# Designing a minibinder against ClpS

The target was the ATP-dependent Clp protease adapter ClpS from the Rhizobium/Agrobacterium group.

Target sequence: MANQVGLKQQTATKPKVERPKLYKVLLHNDDYTPREFVVLVLKVVFRMGEEASQKVMITAHRMGSCVVVVCPKDVAETKVTEAMDLAKDAEFPLMFTAEPEE

Starting binder: MERELVDQMMETLAELIERKKPDKMIFFLLKFLIRRSREDEDIRRSVIEQLEELAERFPDLLFYFKKIRGEGSFDEFFDRLAERLA

This is the structural model for those sequences.
């Protein structure tokens, strides 16, 4: 049962400057993936509402790419993997990437 | 959470059918819904009920079901398709 208390021994008393780096998840435009699929992935994987999802999809279409979310590395990589697996199942070339935020 | 996902996919499916959008997206939604339905009986029941309602509203939906199922009731069709897509 001693779950949370075990942290005291291994993680010294709070390393201040060791904040996790944040990563941008980017949606990239392509000419083959249906717009409805892009919106669906944004709503399902990224928990975005309908309006926000439409705006992100449109922005990626017009600008070539769009930031979807900024989050810690492990979360960003997990989200990209989930989105890419859906695209692979649907046989669409939809692409998401994660890159460090400056 | 999973119920909201299923409802969202069913809404998208209905919109695509109404607007006669690409067969690929409709097929993907059906395949995905069937896969999730194998993992959860409550999801399965909800999906079957919503597909039956949709088929009553859109006779053209039967065309898509004939393309991806063999025969029998929705329950039998759903089970057979889920086994083939797993």

All structures and binding outcomes described here came from calculation rather than experiment.

## Round 1

Leucine in place of the binder's Phe28, with valine in place of Leu29, was predicted to bind worse than the starting baseline. On the binder's second helix, Phe28 had rested against target Phe37 and Ala90, while Leu29 had grazed target Leu40. Both substitutions trimmed hydrophobic side chains, but the variant could not be placed reliably, so its contacts were unknown.

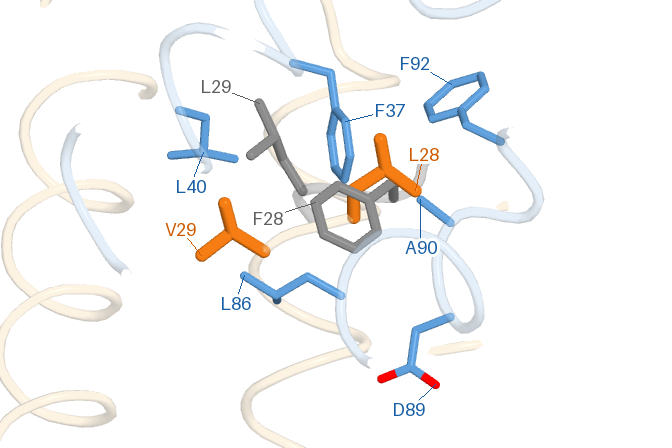
Leucine in place of Phe28 and valine in place of Leu29 near target Phe37, Leu40 and Ala90, with old side chains gray, new ones orange and target residues blue. These views use one predicted model apiece and draw its polar contacts as dashes; a bond that most other predictions lack is treated as absent in the text.

## Round 2

Leucine in place of Met25 and asparagine in place of Arg35 left predicted binding about level, and the baseline stayed. Leu25 preserved the contact with target Phe37. Asn35 gave up a salt bridge to target Asp89, while binder Phe28 gained packing against target Leu86, which may have compensated.

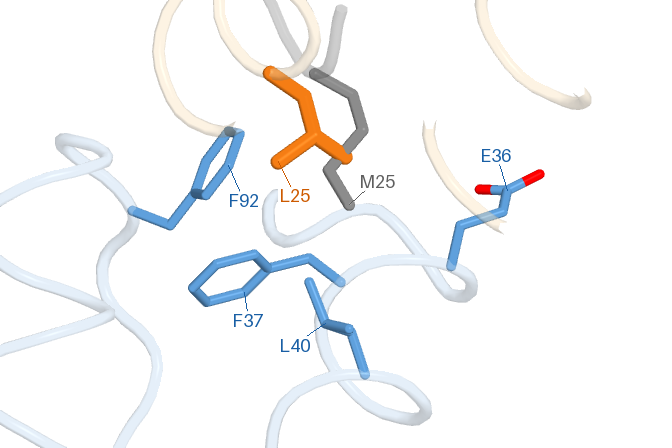
Leucine in place of Met25, beside target Glu36, Phe37 and Leu40.

## Round 3

The calculation disfavored glycine in place of Lys20 together with valine in place of Phe28. No dependable binding arrangement emerged. Binder Lys20, in a loop, had made no lasting target contact. Glycine could have loosened that loop, or valine could have covered target Phe37 and Ala90 less well in this design.

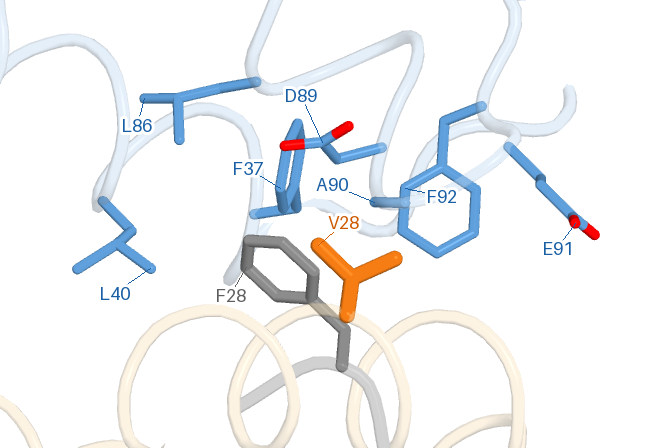
Valine in place of Phe28, overlaid on the earlier pose near target Phe37 and Ala90.

## Round 4

With valine in place of Thr12 and tyrosine in place of Arg36, the binder was predicted to bind better, and both entered the baseline. On the first helix, Val12 exchanged a hydroxyl for a methyl group, plausibly suiting target Leu40, and also brushed target Lys43. Tyr36 lightly touched target Arg47, whereas Arg36 had lacked a steady partner.

The pose shifted too. Binder Lys21 formed a salt bridge with target Glu36, and binder Lys24 hydrogen-bonded to the backbone of target Ala90, while the binder's Leu5, Met9 and Phe28 gave up earlier contacts. Neither substitution could be credited alone.

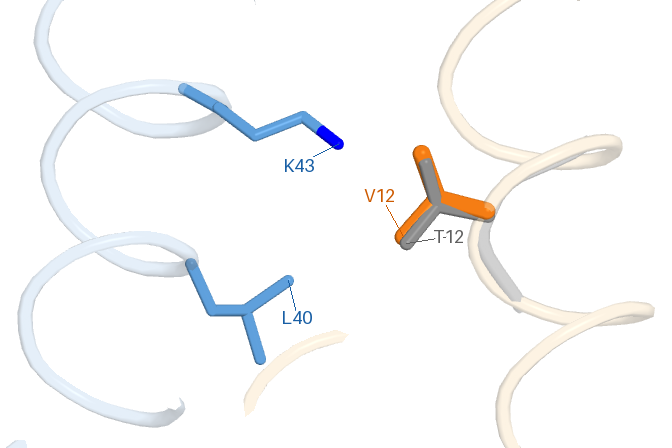
Valine in place of Thr12 near target Leu40 and Lys43, with the old binder overlaid on the new pose.

## Round 5

Methionine in place of Val12, paired with isoleucine in place of Arg35, was strongly disfavored. Arg35 had lain against target Leu86 and paired with the charge of Asp89, which isoleucine could not do. The longer methionine may also have crowded target Leu40 and Lys43, though there was no trustworthy pose to confirm it.

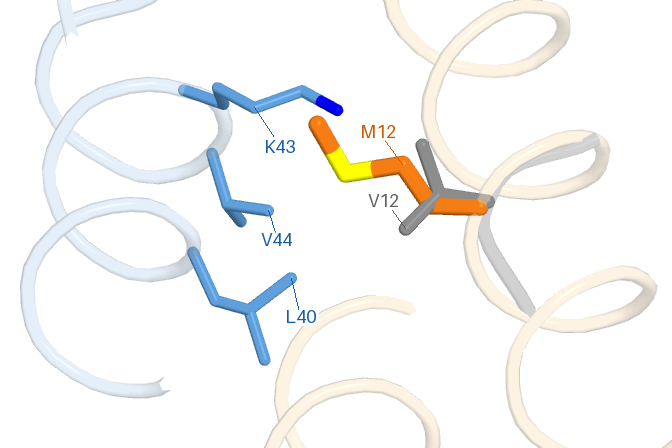
Methionine in place of Val12, overlaid on the earlier pose beside target Leu40, Lys43 and Val44.

## Round 6

Predicted binding was far worse with isoleucine in place of Val12 and glutamate in place of Lys21. The binder's placement became uncertain. Its loop residue Lys21 had formed a salt bridge with target Glu36, so reversing the charge probably introduced repulsion. Extra bulk beside target Leu40 and Lys43 may have contributed.

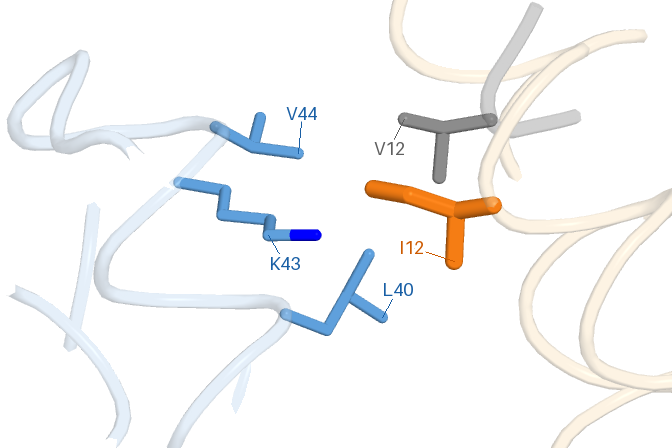
Isoleucine in place of Val12, near target Leu40, Lys43 and Val44.

## Round 7

Lysine in place of Leu29 and histidine in place of Arg35 were heavily disfavored by the calculation. No convincing complex was found. Leu29 had sat against target Val44, a nonpolar setting where burying a charge was likely costly. Histidine, shorter than arginine and mostly neutral, was unlikely to retain the bridge to target Asp89.

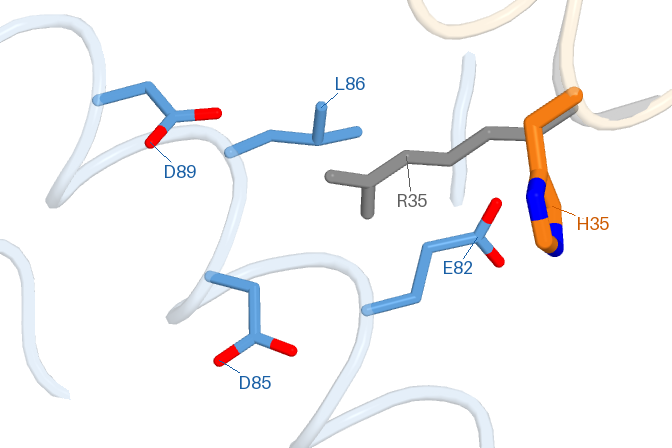
Histidine in place of Arg35, overlaid on the earlier pose near target Leu86 and Asp89.

## Round 8

Arginine in place of Lys31, with phenylalanine in place of Tyr36, was predicted to bind far worse. On the binder's second helix, Lys31 had formed a salt bridge with target Asp89, and Tyr36 had just reached target Arg47. The variant had no reliable pose, and the old contacts did not explain so large a loss from such conservative substitutions.

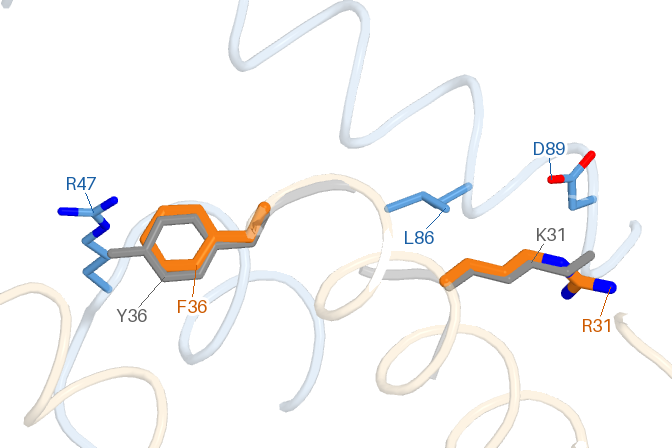
Arginine in place of Lys31 and phenylalanine in place of Tyr36, with target Arg47, Leu86 and Asp89.

## Round 9

The calculation strongly disfavored alanine in place of Leu5 combined with glutamate in place of Lys31. It could not settle on a binding mode. Alanine removed most of a side chain that had leaned on target Arg47, and glutamate presumably turned attraction to target Asp89 into repulsion.

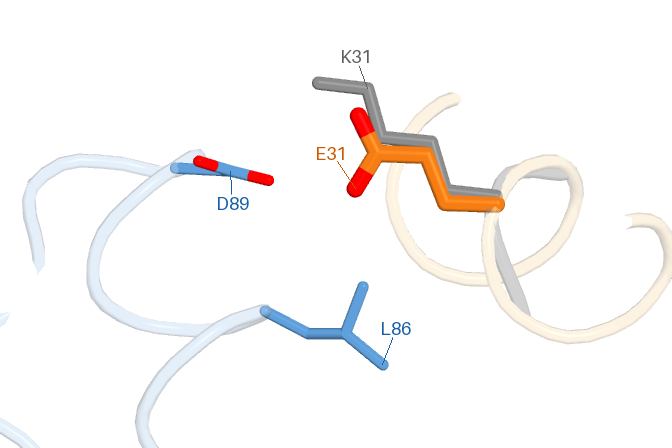
Glutamate in place of Lys31, overlaid on the earlier pose beside target Leu86 and Asp89.

## Round 10

Valine in place of Phe28 and lysine in place of Phe78 were favored, and this variant became the baseline. Phe28 had by now spread across the target's Phe37, Leu40, Val41, Val44, Val45 and Leu86, whereas Val28 met Phe37 and Ala90. Position 78, on the binder's fifth helix, had no steady target contact before or after.

The binder shifted, bringing its Leu5 to target Glu82 and its Gln8 to target Val44 and the Lys43 backbone. Its Lys21 lost the bridge to target Glu36, and its Lys24 left target Ala90. The smaller valine may have permitted this reseating. Since it had belonged to a disfavored pair in round 3, its value seemed to depend on the accompanying sequence.

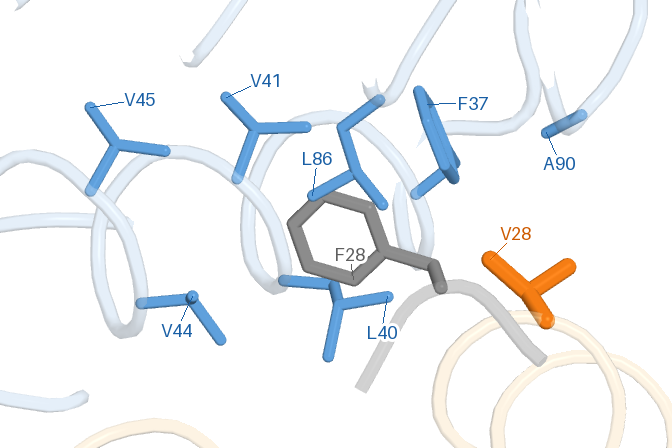
Valine in place of Phe28, among target Phe37, Leu40, Val44, Leu86 and Ala90.

## Round 11

Alanine in place of Leu5 plus methionine in place of Leu29 was predicted to bind worse. As the pose shifted, binder position 5 moved from target Glu82 to Arg47, and position 29 from target Leu40 to Val44. Binder Lys21 regained its salt bridge, but binder Gln8 and Val12 lost packing against target Val44 and Lys43, respectively, suggesting a less well seated first helix.

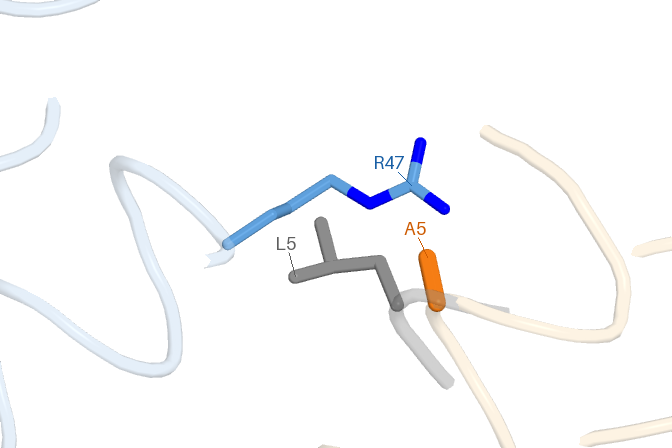
Alanine in place of Leu5 near target Arg47, with the old binder overlaid on the new pose.

## Round 12

Glutamate in place of Gln8 and isoleucine in place of Phe32 were sharply disfavored. Glu8 gained a salt bridge to target Arg47 but lost the hydrogen bond to the target's Lys43 backbone, probably because its carboxylate could not donate one. Ile32 only skimmed target Leu86 and Asp89, where the ring had packed, and binder Val12 lost its hold on target Lys43. The new charge pair evidently did not compensate.

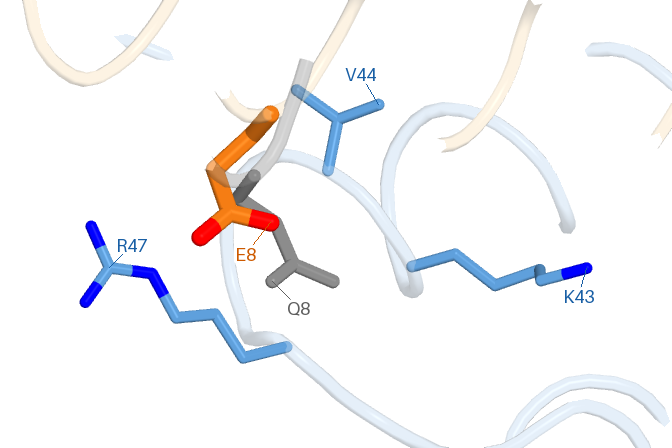
Glutamate in place of Gln8, beside target Lys43, Val44 and Arg47.

## Round 13

With isoleucine in place of Phe32 and glutamate in place of Lys66, the design was predicted to bind worse. Ile32 kept the contacts with target Leu86 and Asp89, and position 66, on the binder's fourth helix, had no steady target partner in either form. The contacts left this decline unexplained.

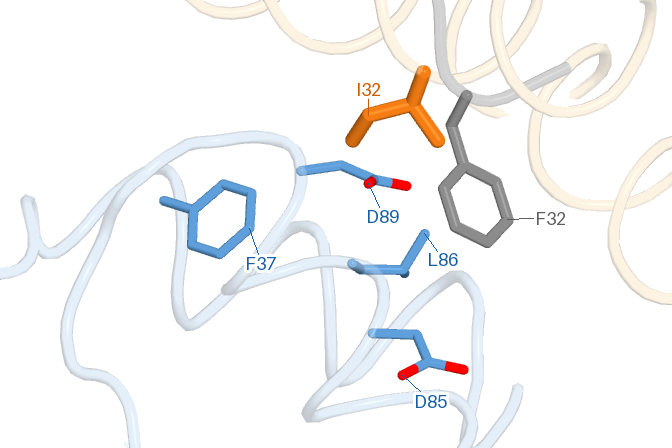
Isoleucine in place of Phe32, near target Phe37, Leu86 and Asp89.

## Round 14

Isoleucine in place of Leu29, alongside threonine in place of Phe32, made predicted binding far worse. Leu29 had covered target Leu40, and Phe32 target Leu86 and Asp89. The variant could not be positioned with confidence. Small, polar threonine may have covered Leu86 poorly, and two more beta-branched residues may have destabilized the binder's second helix.

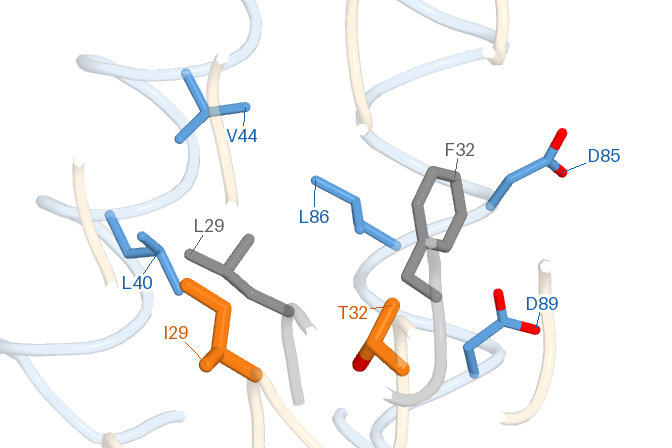
Threonine in place of Phe32 and isoleucine in place of Leu29, with target Leu40, Leu86 and Asp89.

## Round 15

The calculation favored arginine in place of Gln8 with isoleucine in place of Leu16, and both were carried into the baseline. Arg8 kept glutamine's contacts with target Lys43, Val44 and Arg47 and added a hydrogen bond to the target's Met48 backbone, plausibly through its longer reach and extra donors. Ile16, like leucine, only grazed target Leu40.

The binder's Met9, Val28 and Phe32 also gained packing against target Leu86, Leu40 and Phe37, respectively, while binder Arg35 lost packing against target Asp89. Neither substitution was tested alone.

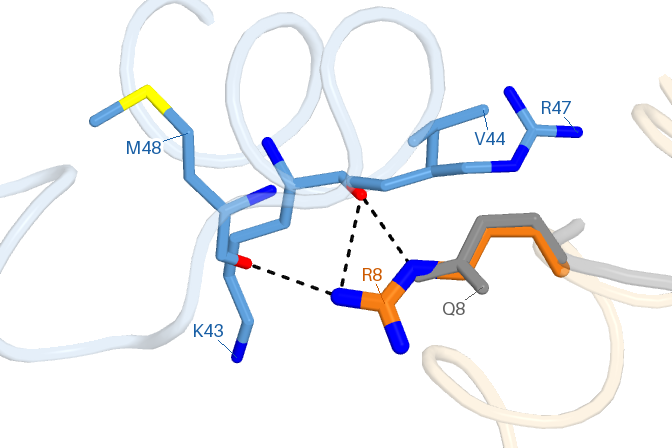
Arginine in place of Gln8, with target Lys43, Val44, Arg47 and Met48.

## Round 16

Leucine in place of both Arg8 and Ile16 was predicted to bind far worse. Leu8 lost the backbone hydrogen bonds and merely brushed target Lys43, while Leu16 had no steady contact. The pose shifted, drawing binder Leu5 off target Val44 and Val45, and binder Met9 off target Leu86. Earlier baselines had tolerated Leu16, so position 8 was the likelier cause.

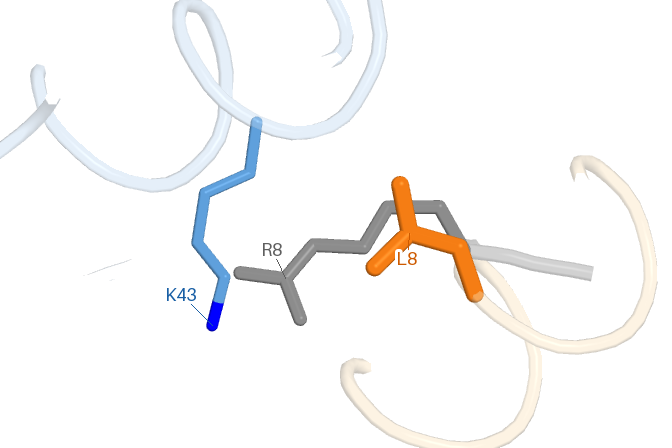
Leucine in place of Arg8 near target Lys43, with the old binder overlaid on the new pose.

## Round 17

Threonine in place of Glu4 with lysine in place of Leu29 was strongly disfavored. The binder adopted a different pose, and its position 4 lost a faint contact with target Arg47. Where Leu29 had rested on target Leu40, Lys29 formed a salt bridge with target Glu36. As in round 7, a charge seemed ill suited to this hydrophobic position.

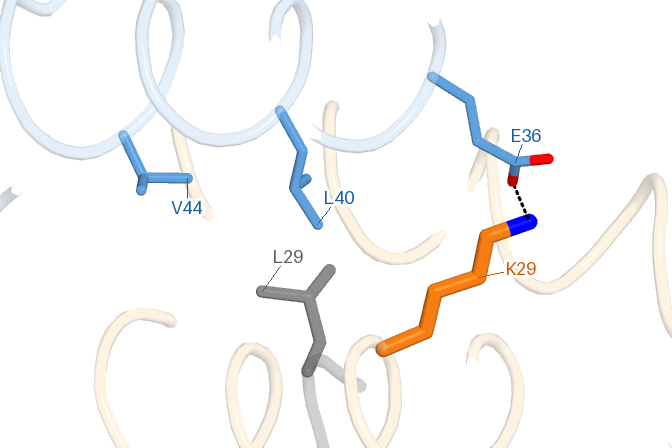
Lysine in place of Leu29, with target Glu36, Leu40 and Val44.

## Round 18

Isoleucine in place of Phe32 and leucine in place of Ile48 made little difference to predicted binding, so the baseline was retained. Ile32 kept target Leu86 but lost the ring's packing against target Phe37 and Asp89. Binder Val28 lost target Leu40, while binder Arg35 regained packing against target Asp89, perhaps compensating. Position 48, on the binder's third helix, made no lasting target contact either way.

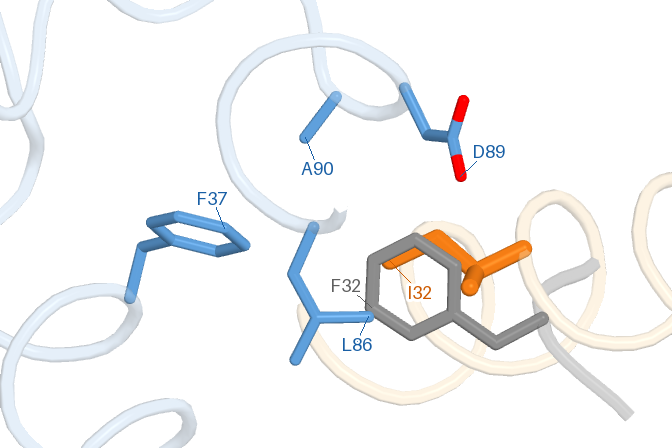
Isoleucine in place of Phe32, beside target Phe37, Leu86, Asp89 and Ala90.

## What the predictions favored

The best design came from round 15 and was predicted to bind far better than the start, with a confidently modelled interface. It carried the new residues Arg8, Val12, Ile16, Val28, Tyr36 and Lys78.

Final binder: MERELVDRMMEVLAEIIERKKPDKMIFVLLKFLIRYSREDEDIRRSVIEQLEELAERFPDLLFYFKKIRGEGSFDEFKDRLAERLA

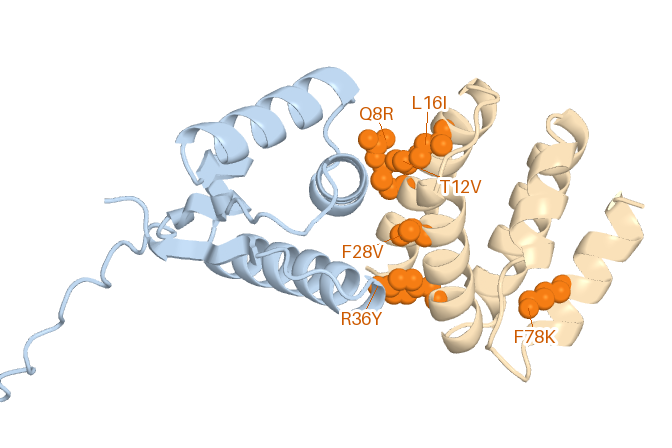
The final complex, with the target pale blue, the binder pale orange and side chains differing from the start as orange spheres.

Because substitutions came in pairs, preferences at single positions remained inferences. The predictions favored two binder helices covering the target's hydrophobic Phe37, Leu40, Val44, Val45 and Leu86. The first helix supplied Leu5, Met9 and a compact Val12, and the second supplied Met25, Val28, Leu29 and Phe32. Fit seemed to matter more than size, since valine at 28 and isoleucine at 32 fared differently in different settings.

Around this patch, the predictions favored a long hydrogen-bond donor at binder position 8, reaching the backbone of target Lys43 and Met48. The binder's Glu15, Arg19 and Arg35 formed salt bridges with target Lys43, Glu50 and Asp89, respectively, although Arg19 also lay near the like charge of target Lys43.

Disfavored binders included those with lysine at 29, threonine at 32, alanine at 5, larger residues at 12, no side-chain donor at 8, or glutamate facing target Glu36 or Asp89. Overall, the predictions favored preserving hydrophobic coverage and backbone hydrogen bonds over trading them for a new salt bridge.